Substitutions in a minibinder against an ABC-type transport auxiliary lipoprotein component domain-containing protein from Hyphomicrobiales

Target sequence: MVSLFALAVAACGGSPSATFDLSPASGATGRAGRGQLAVSEPVAISPFDSERIVVRAGAGADQVAYLKGAQWTDRLPRLLQSRLVQTFENGRLLRAVGRSGDKIAADYSLTSEIRHFEIDVATSTAVVEISAKLVSEQTGRIRAARIFRAQVPGSAADGAQASVALDAALSQVMREIVRWASAAM

Starting binder sequence: SAAEEAEAERKTRLLVALDDQGLLEFPDYSSGGDDDLDPAARRASMTKAEFAAYRREQFRKEAEEERRQ

All structures and effects on binding described here were computed, not measured, and reflect how a structure prediction model judged the interface.

Trial 1. The binder substitutions L15->A and E25->K were combined. In the starting design, the initial reference, L15 in helix 1 lay against target A57, Q63 and V121, while the loop residue E25 formed a salt bridge with target R52 and a backbone hydrogen bond with target Y66. The variant underperformed by a large margin in silico and could not be placed reliably. Lost nonpolar bulk and a positive charge facing R52 were both plausible causes, but the trial did not separate them.

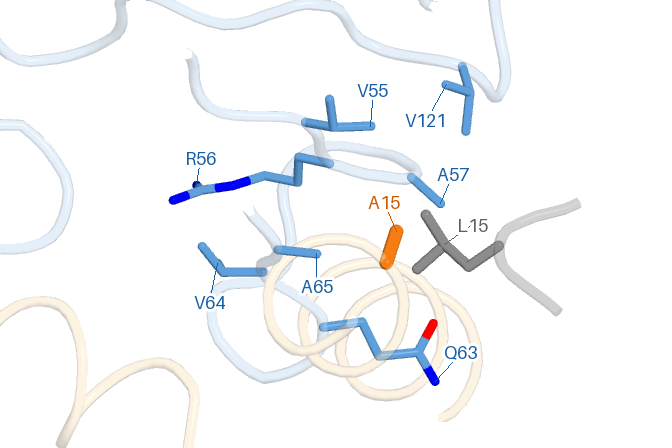
L15->A laid onto the earlier pose near target A57, Q63 and V121, with the old side chain in gray, the new one in orange and target residues in blue. These views use one predicted model apiece and draw its polar contacts as dashes; a bond that most other predictions lack is treated as absent in the text.

Trial 2. L14->R replaced a helix 1 leucine that rested on target V121 and A122. The calculation disfavored the change and left the binding position uncertain. A long, charged side chain was probably a poor partner for these small nonpolar residues.

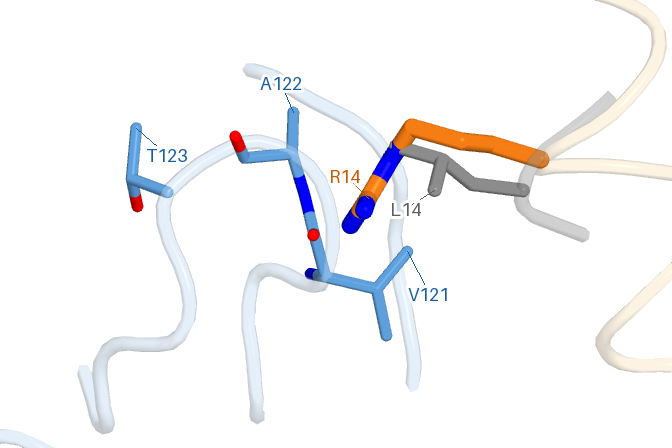
L14->R laid onto the earlier pose, with target V121, A122 and T123.

Trial 3. E25->L exchanged the binder glutamate that paired with target R52 and shared a backbone hydrogen bond with target Y66. This variant fell far below the reference in silico, with no dependable pose. Leucine can make the same backbone bond but no salt bridge, which suggested that the negative charge helped anchor the loop.

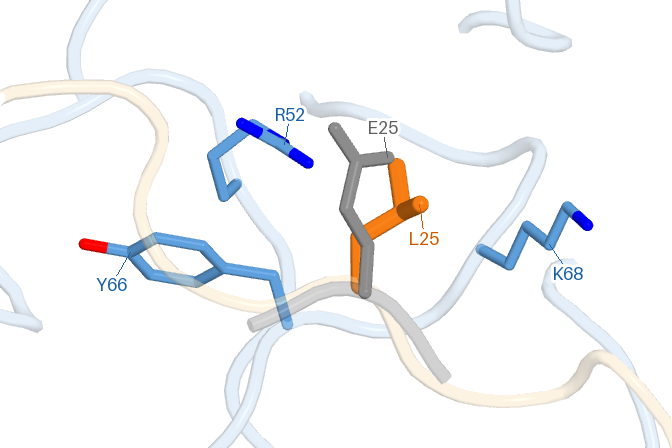
E25->L with target R52, Y66 and K68.

Trial 4. L23->V altered a binder loop residue whose backbone was hydrogen-bonded to that of target K68. The substitution was disfavored by the calculation. The bond persisted, so the contacts did not explain the result, although branching close to the backbone may have suited the loop less well.

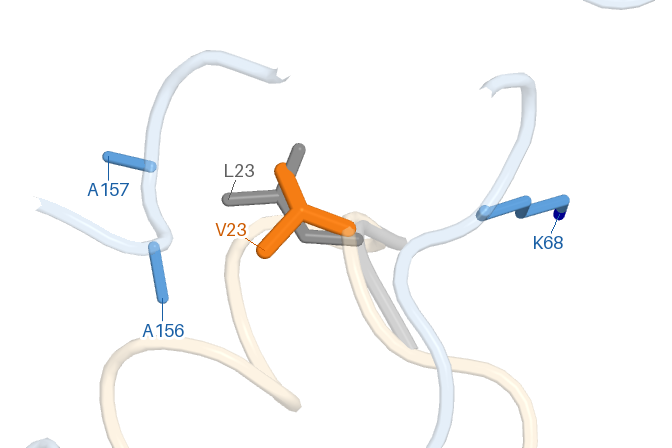
L23->V with target K68, A156 and A157.

Trial 5. F26->Y added a hydroxyl to the binder loop ring that lay against target A65. The design underperformed heavily in silico, and no trustworthy arrangement of the complex emerged. The ring may have occupied a snug, nonpolar space with neither room nor a partner for a hydroxyl.

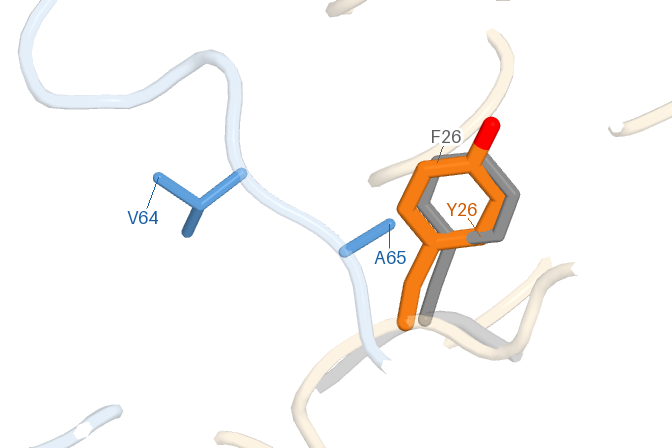
F26->Y with target V64 and A65.

Trial 6. A8->V enlarged a helix 1 residue that had no consistent contact with the target. The variant outperformed the reference in silico and replaced it. V8 made no lasting contact either, but the binder shifted: its R10 gained a hydrogen bond to the backbone of target A122, and its L18 reached target A156 and A157. Binder K11 left target G58, and binder L14 drew away from target V121 and A122. The benefit was presumably indirect, arising from how helix 1 was seated.

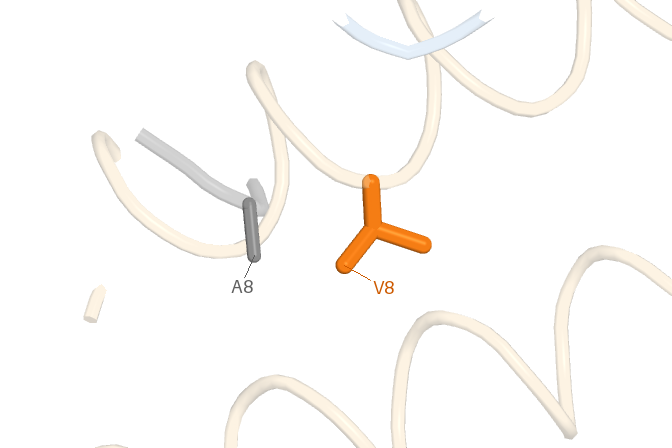
A8->V with the old binder laid onto the new pose and no target residue near enough to be drawn.

Trial 7. L24->Q was made in the binder loop, where the leucine had contacted V55 and A65 on the target's strands. The calculation strongly disfavored it and did not settle on a credible pose. A polar amide probably could not replace leucine against this hydrophobic patch.

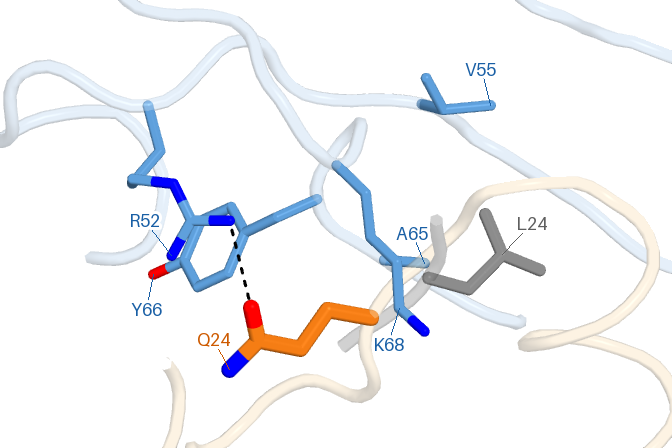
L24->Q with target R52, V55, A65, Y66 and K68.

Trial 8. L24->W was paired with R55->Y. Binder L24 lay on target V55 and A65, and binder R55, in helix 3, hydrogen-bonded to target Q63 and the backbone of target A57. In silico, the pair underperformed severely, leaving the binder's placement unresolved. Tryptophan may have been too large for the leucine site, but a contribution from the tyrosine could not be excluded.

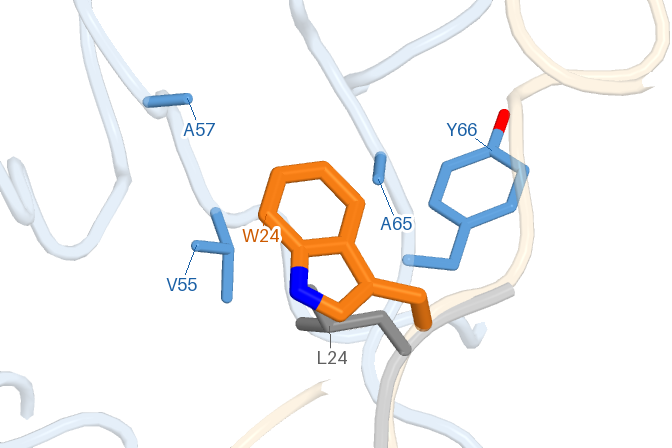
L24->W with target V55, A57, A65 and Y66.

Trial 9. L15->F and R55->L were introduced together. In the reference, binder L15 touched target A57 and V121, and binder R55 hydrogen-bonded to target A57 and Q63. The calculation favored this variant, which became the reference. F15 kept the leucine's contacts and added Q63, while L55 lay against Q63 without the former hydrogen bonds. Binder F51 and R42 also engaged Q63, and binder Y29 met target S46, whereas binder E62 lost target G58 and A59. Fuller packing around Q63 may have outweighed the lost polar contacts, though neither substitution could be credited alone.

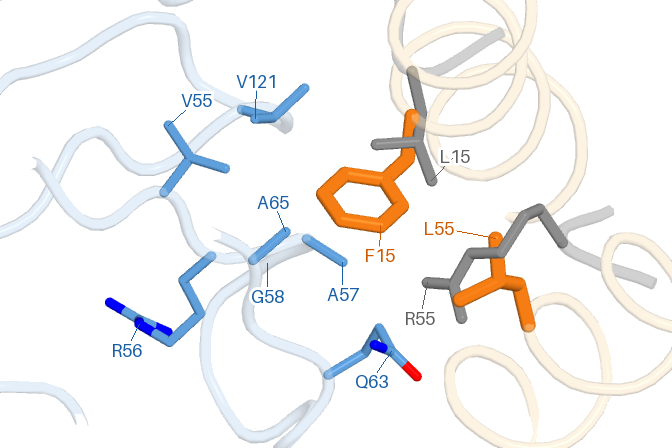
L15->F and R55->L with target V55, A57, G58, Q63 and V121.

Trial 10. K11->D was combined with F51->T. Binder K11 in helix 1 rested on target A122, and binder F51 in helix 3 on target Q63. The result was strongly disfavored by the calculation. In a shifted pose, D11 contacted target A57 and A61 and hydrogen-bonded to the backbones of target G60 and A61, while T51 had no stable contact. Other contacts formed, but binder R10, L18 and Y29 lost target A122, A156 and S46, respectively. The new hydrogen bonds apparently did not compensate, and either substitution could have been responsible.

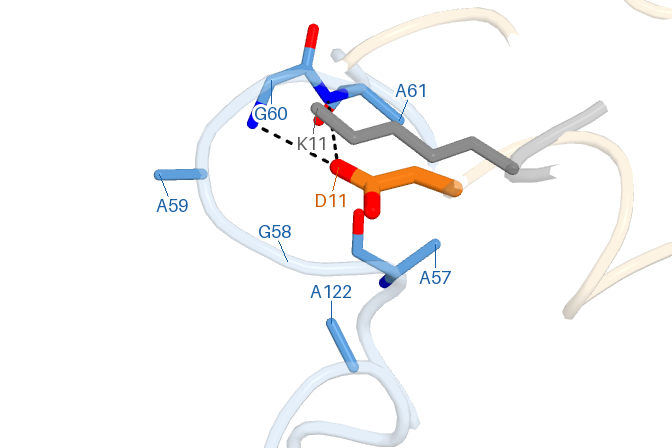
K11->D with the old binder laid onto the new pose, showing target A57, G60, A61 and A122.

Trial 11. Y29->F removed the hydroxyl from a binder loop residue lying against target S46. The variant was on a par with the reference in silico and was not kept. F29 contacted both S46 and the neighboring P47, suggesting that the ring sufficed and the hydroxyl contributed little.

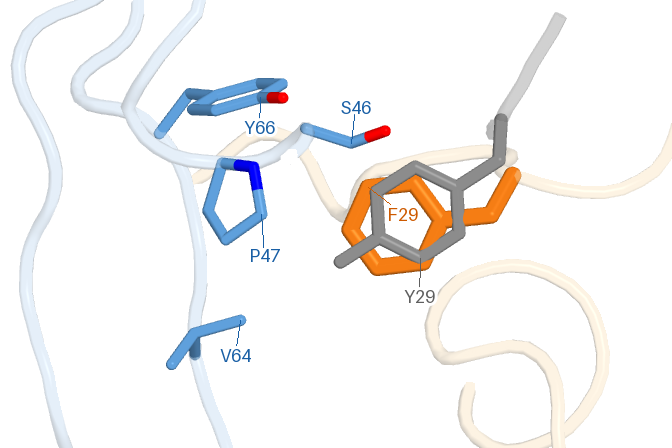
Y29->F with target S46, P47, V64 and Y66.

Trial 12. F15->Y and E25->I were tested together. Binder F15 contacted target A57, Q63 and V121, and binder E25 still held its salt bridge to target R52 and its backbone bond to target Y66. The combination underperformed markedly in silico and yielded no reliable model of the complex. Loss of the salt bridge was a likely contributor, as with E25->L, although this trial alone could not apportion the effect.

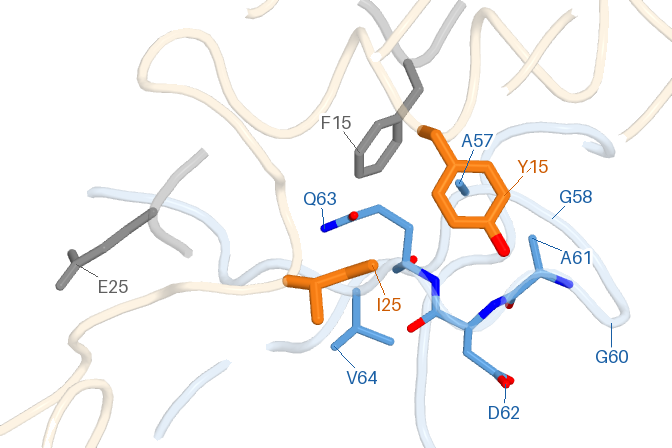
F15->Y and E25->I laid onto the earlier pose, with target A57, D62, Q63 and V64.

Trial 13. F15->Y was made alone, at the binder ring touching target A57, Q63 and V121. The calculation disfavored it, though less than the preceding pair. Y15 kept A57 and Q63, left V121 and hydrogen-bonded to the backbone of target V64. Binder R42 and F51 lost target Q63, while binder Y54 and E62 gained target D62 and A59, respectively. Accommodating the hydroxyl may have disturbed the packing more than its hydrogen bond repaid. The milder outcome also implicated E25->I in trial 12.

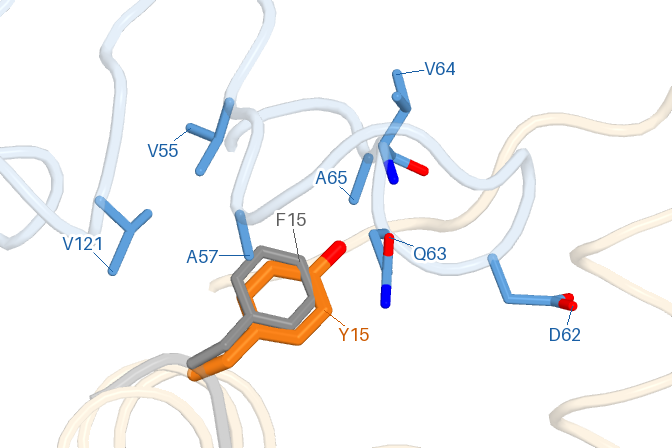
F15->Y with target A57, Q63, V64 and V121.

Trial 14. L14->Q changed a binder leucine that by then only grazed target V121 and A122. The calculation showed no real preference, and the reference stood. Q14 brushed the same residues and target S124, and binder Y29 gained target P47. This loosely engaged position seemed to tolerate a neutral polar group, although the arginine in trial 2 had been tested when the contact was closer.

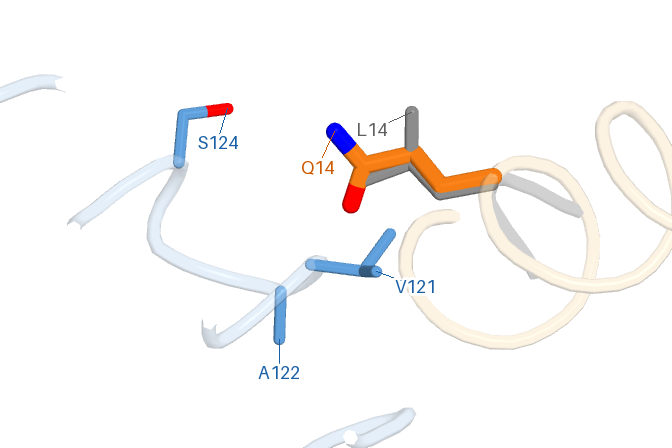
L14->Q with target V121, A122 and S124.

Trial 15. D38->T replaced a binder loop residue just before helix 2 that made no persistent target contact. The variant outperformed the reference in silico and was carried forward. T38 also stayed clear of the target. Elsewhere, binder L14 regained target V121, binder F15 exchanged V121 for target V64, and binder Y29 reached target P47, while binder P27 and R42 lost target V64 and Q63, respectively. These mixed changes offered no clear explanation, and the effect was probably indirect.

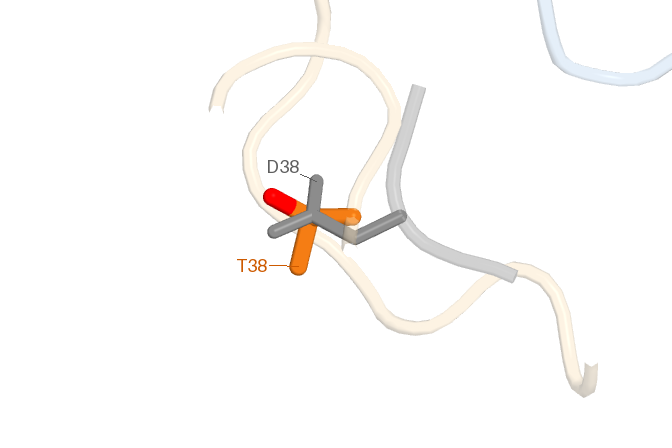
D38->T, with no target residue close enough to be drawn.

Trial 16. P27->E was made at a binder loop proline lying against target Y66. The two designs performed about equally in silico, so the proline was retained. E27 still lay against Y66 and added a hydrogen bond to it, and binder L24 contacted target V55. However, binder Y29 lost target S46 and P47, and binder E62 lost target G58, so gains and losses may have canceled.

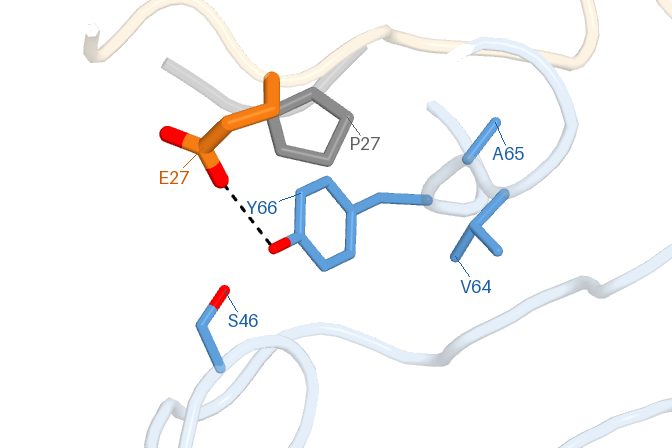
P27->E with target S46, V64, A65 and Y66.

Trial 17. S31->A removed the hydroxyl of a binder loop serine that made only glancing contact with target A61. The substitution was neither favored nor disfavored by the calculation and was not adopted. A31 settled against A61, while binder Y29 lost target P47. So small a change at the edge of the interface probably mattered little.

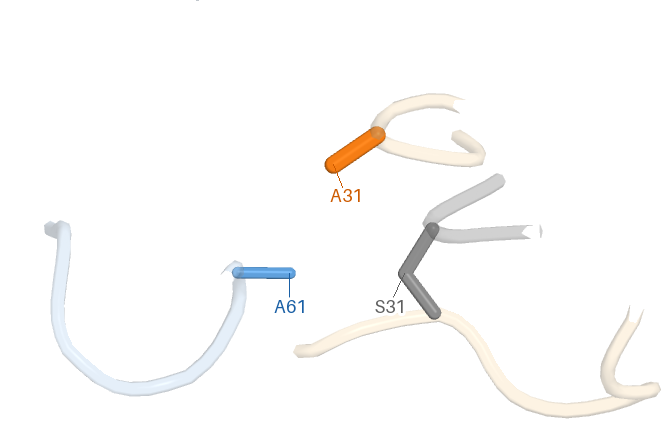
S31->A with target A61.

The best design was the reference established in trial 15, carrying A8->V, L15->F, D38->T and R55->L. It outperformed the starting design by a large margin in silico, and its interface was predicted with confidence.

Final binder sequence: SAAEEAEVERKTRLFVALDDQGLLEFPDYSSGGDDDLTPAARRASMTKAEFAAYLREQFRKEAEEERRQ

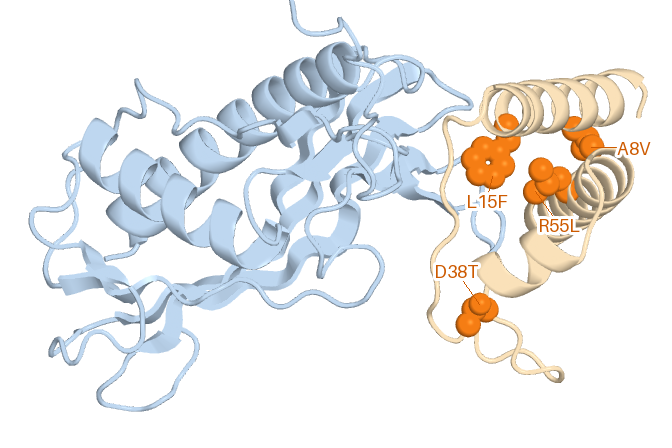
The final complex, with the target in pale blue, the binder in pale orange and the side chains that differ from the start as orange spheres.

Overall, the predictions favored a binder loop running along the target's strand, with backbone hydrogen bonds from binder L23 and E25 to target K68 and Y66. They favored leucine over valine at binder position 23, a mid-sized hydrophobic residue at 24 and phenylalanine at 26 against target A65, and an acidic residue at 25 facing target R52. On helix 1, phenylalanine at 15 against target A57, Q63 and V64 was preferred to tyrosine, having been adopted together with leucine at 55. Binder R10, K11, L14 and L18 covered target V121 and A122, while binder P39, R42, Y54, F59 and E62 engaged the target stretch from A57 to Q63, including a salt bridge from R42 to target D62. Apart from L14, these residues were not varied individually.

The predictions argued against removing the charge at binder position 25, placing a polar side chain at 24, adding a hydroxyl to the ring at 15 or 26, or introducing arginine at 14. The pairs L24->W with R55->Y and K11->D with F51->T were also disfavored. Positions 27, 29 and 31 tolerated the substitutions tried, and extra hydrogen bonds did not by themselves improve predicted binding. Valine at 8 and threonine at 38 were favored without steady target contact, apparently through their influence on the rest of the binder.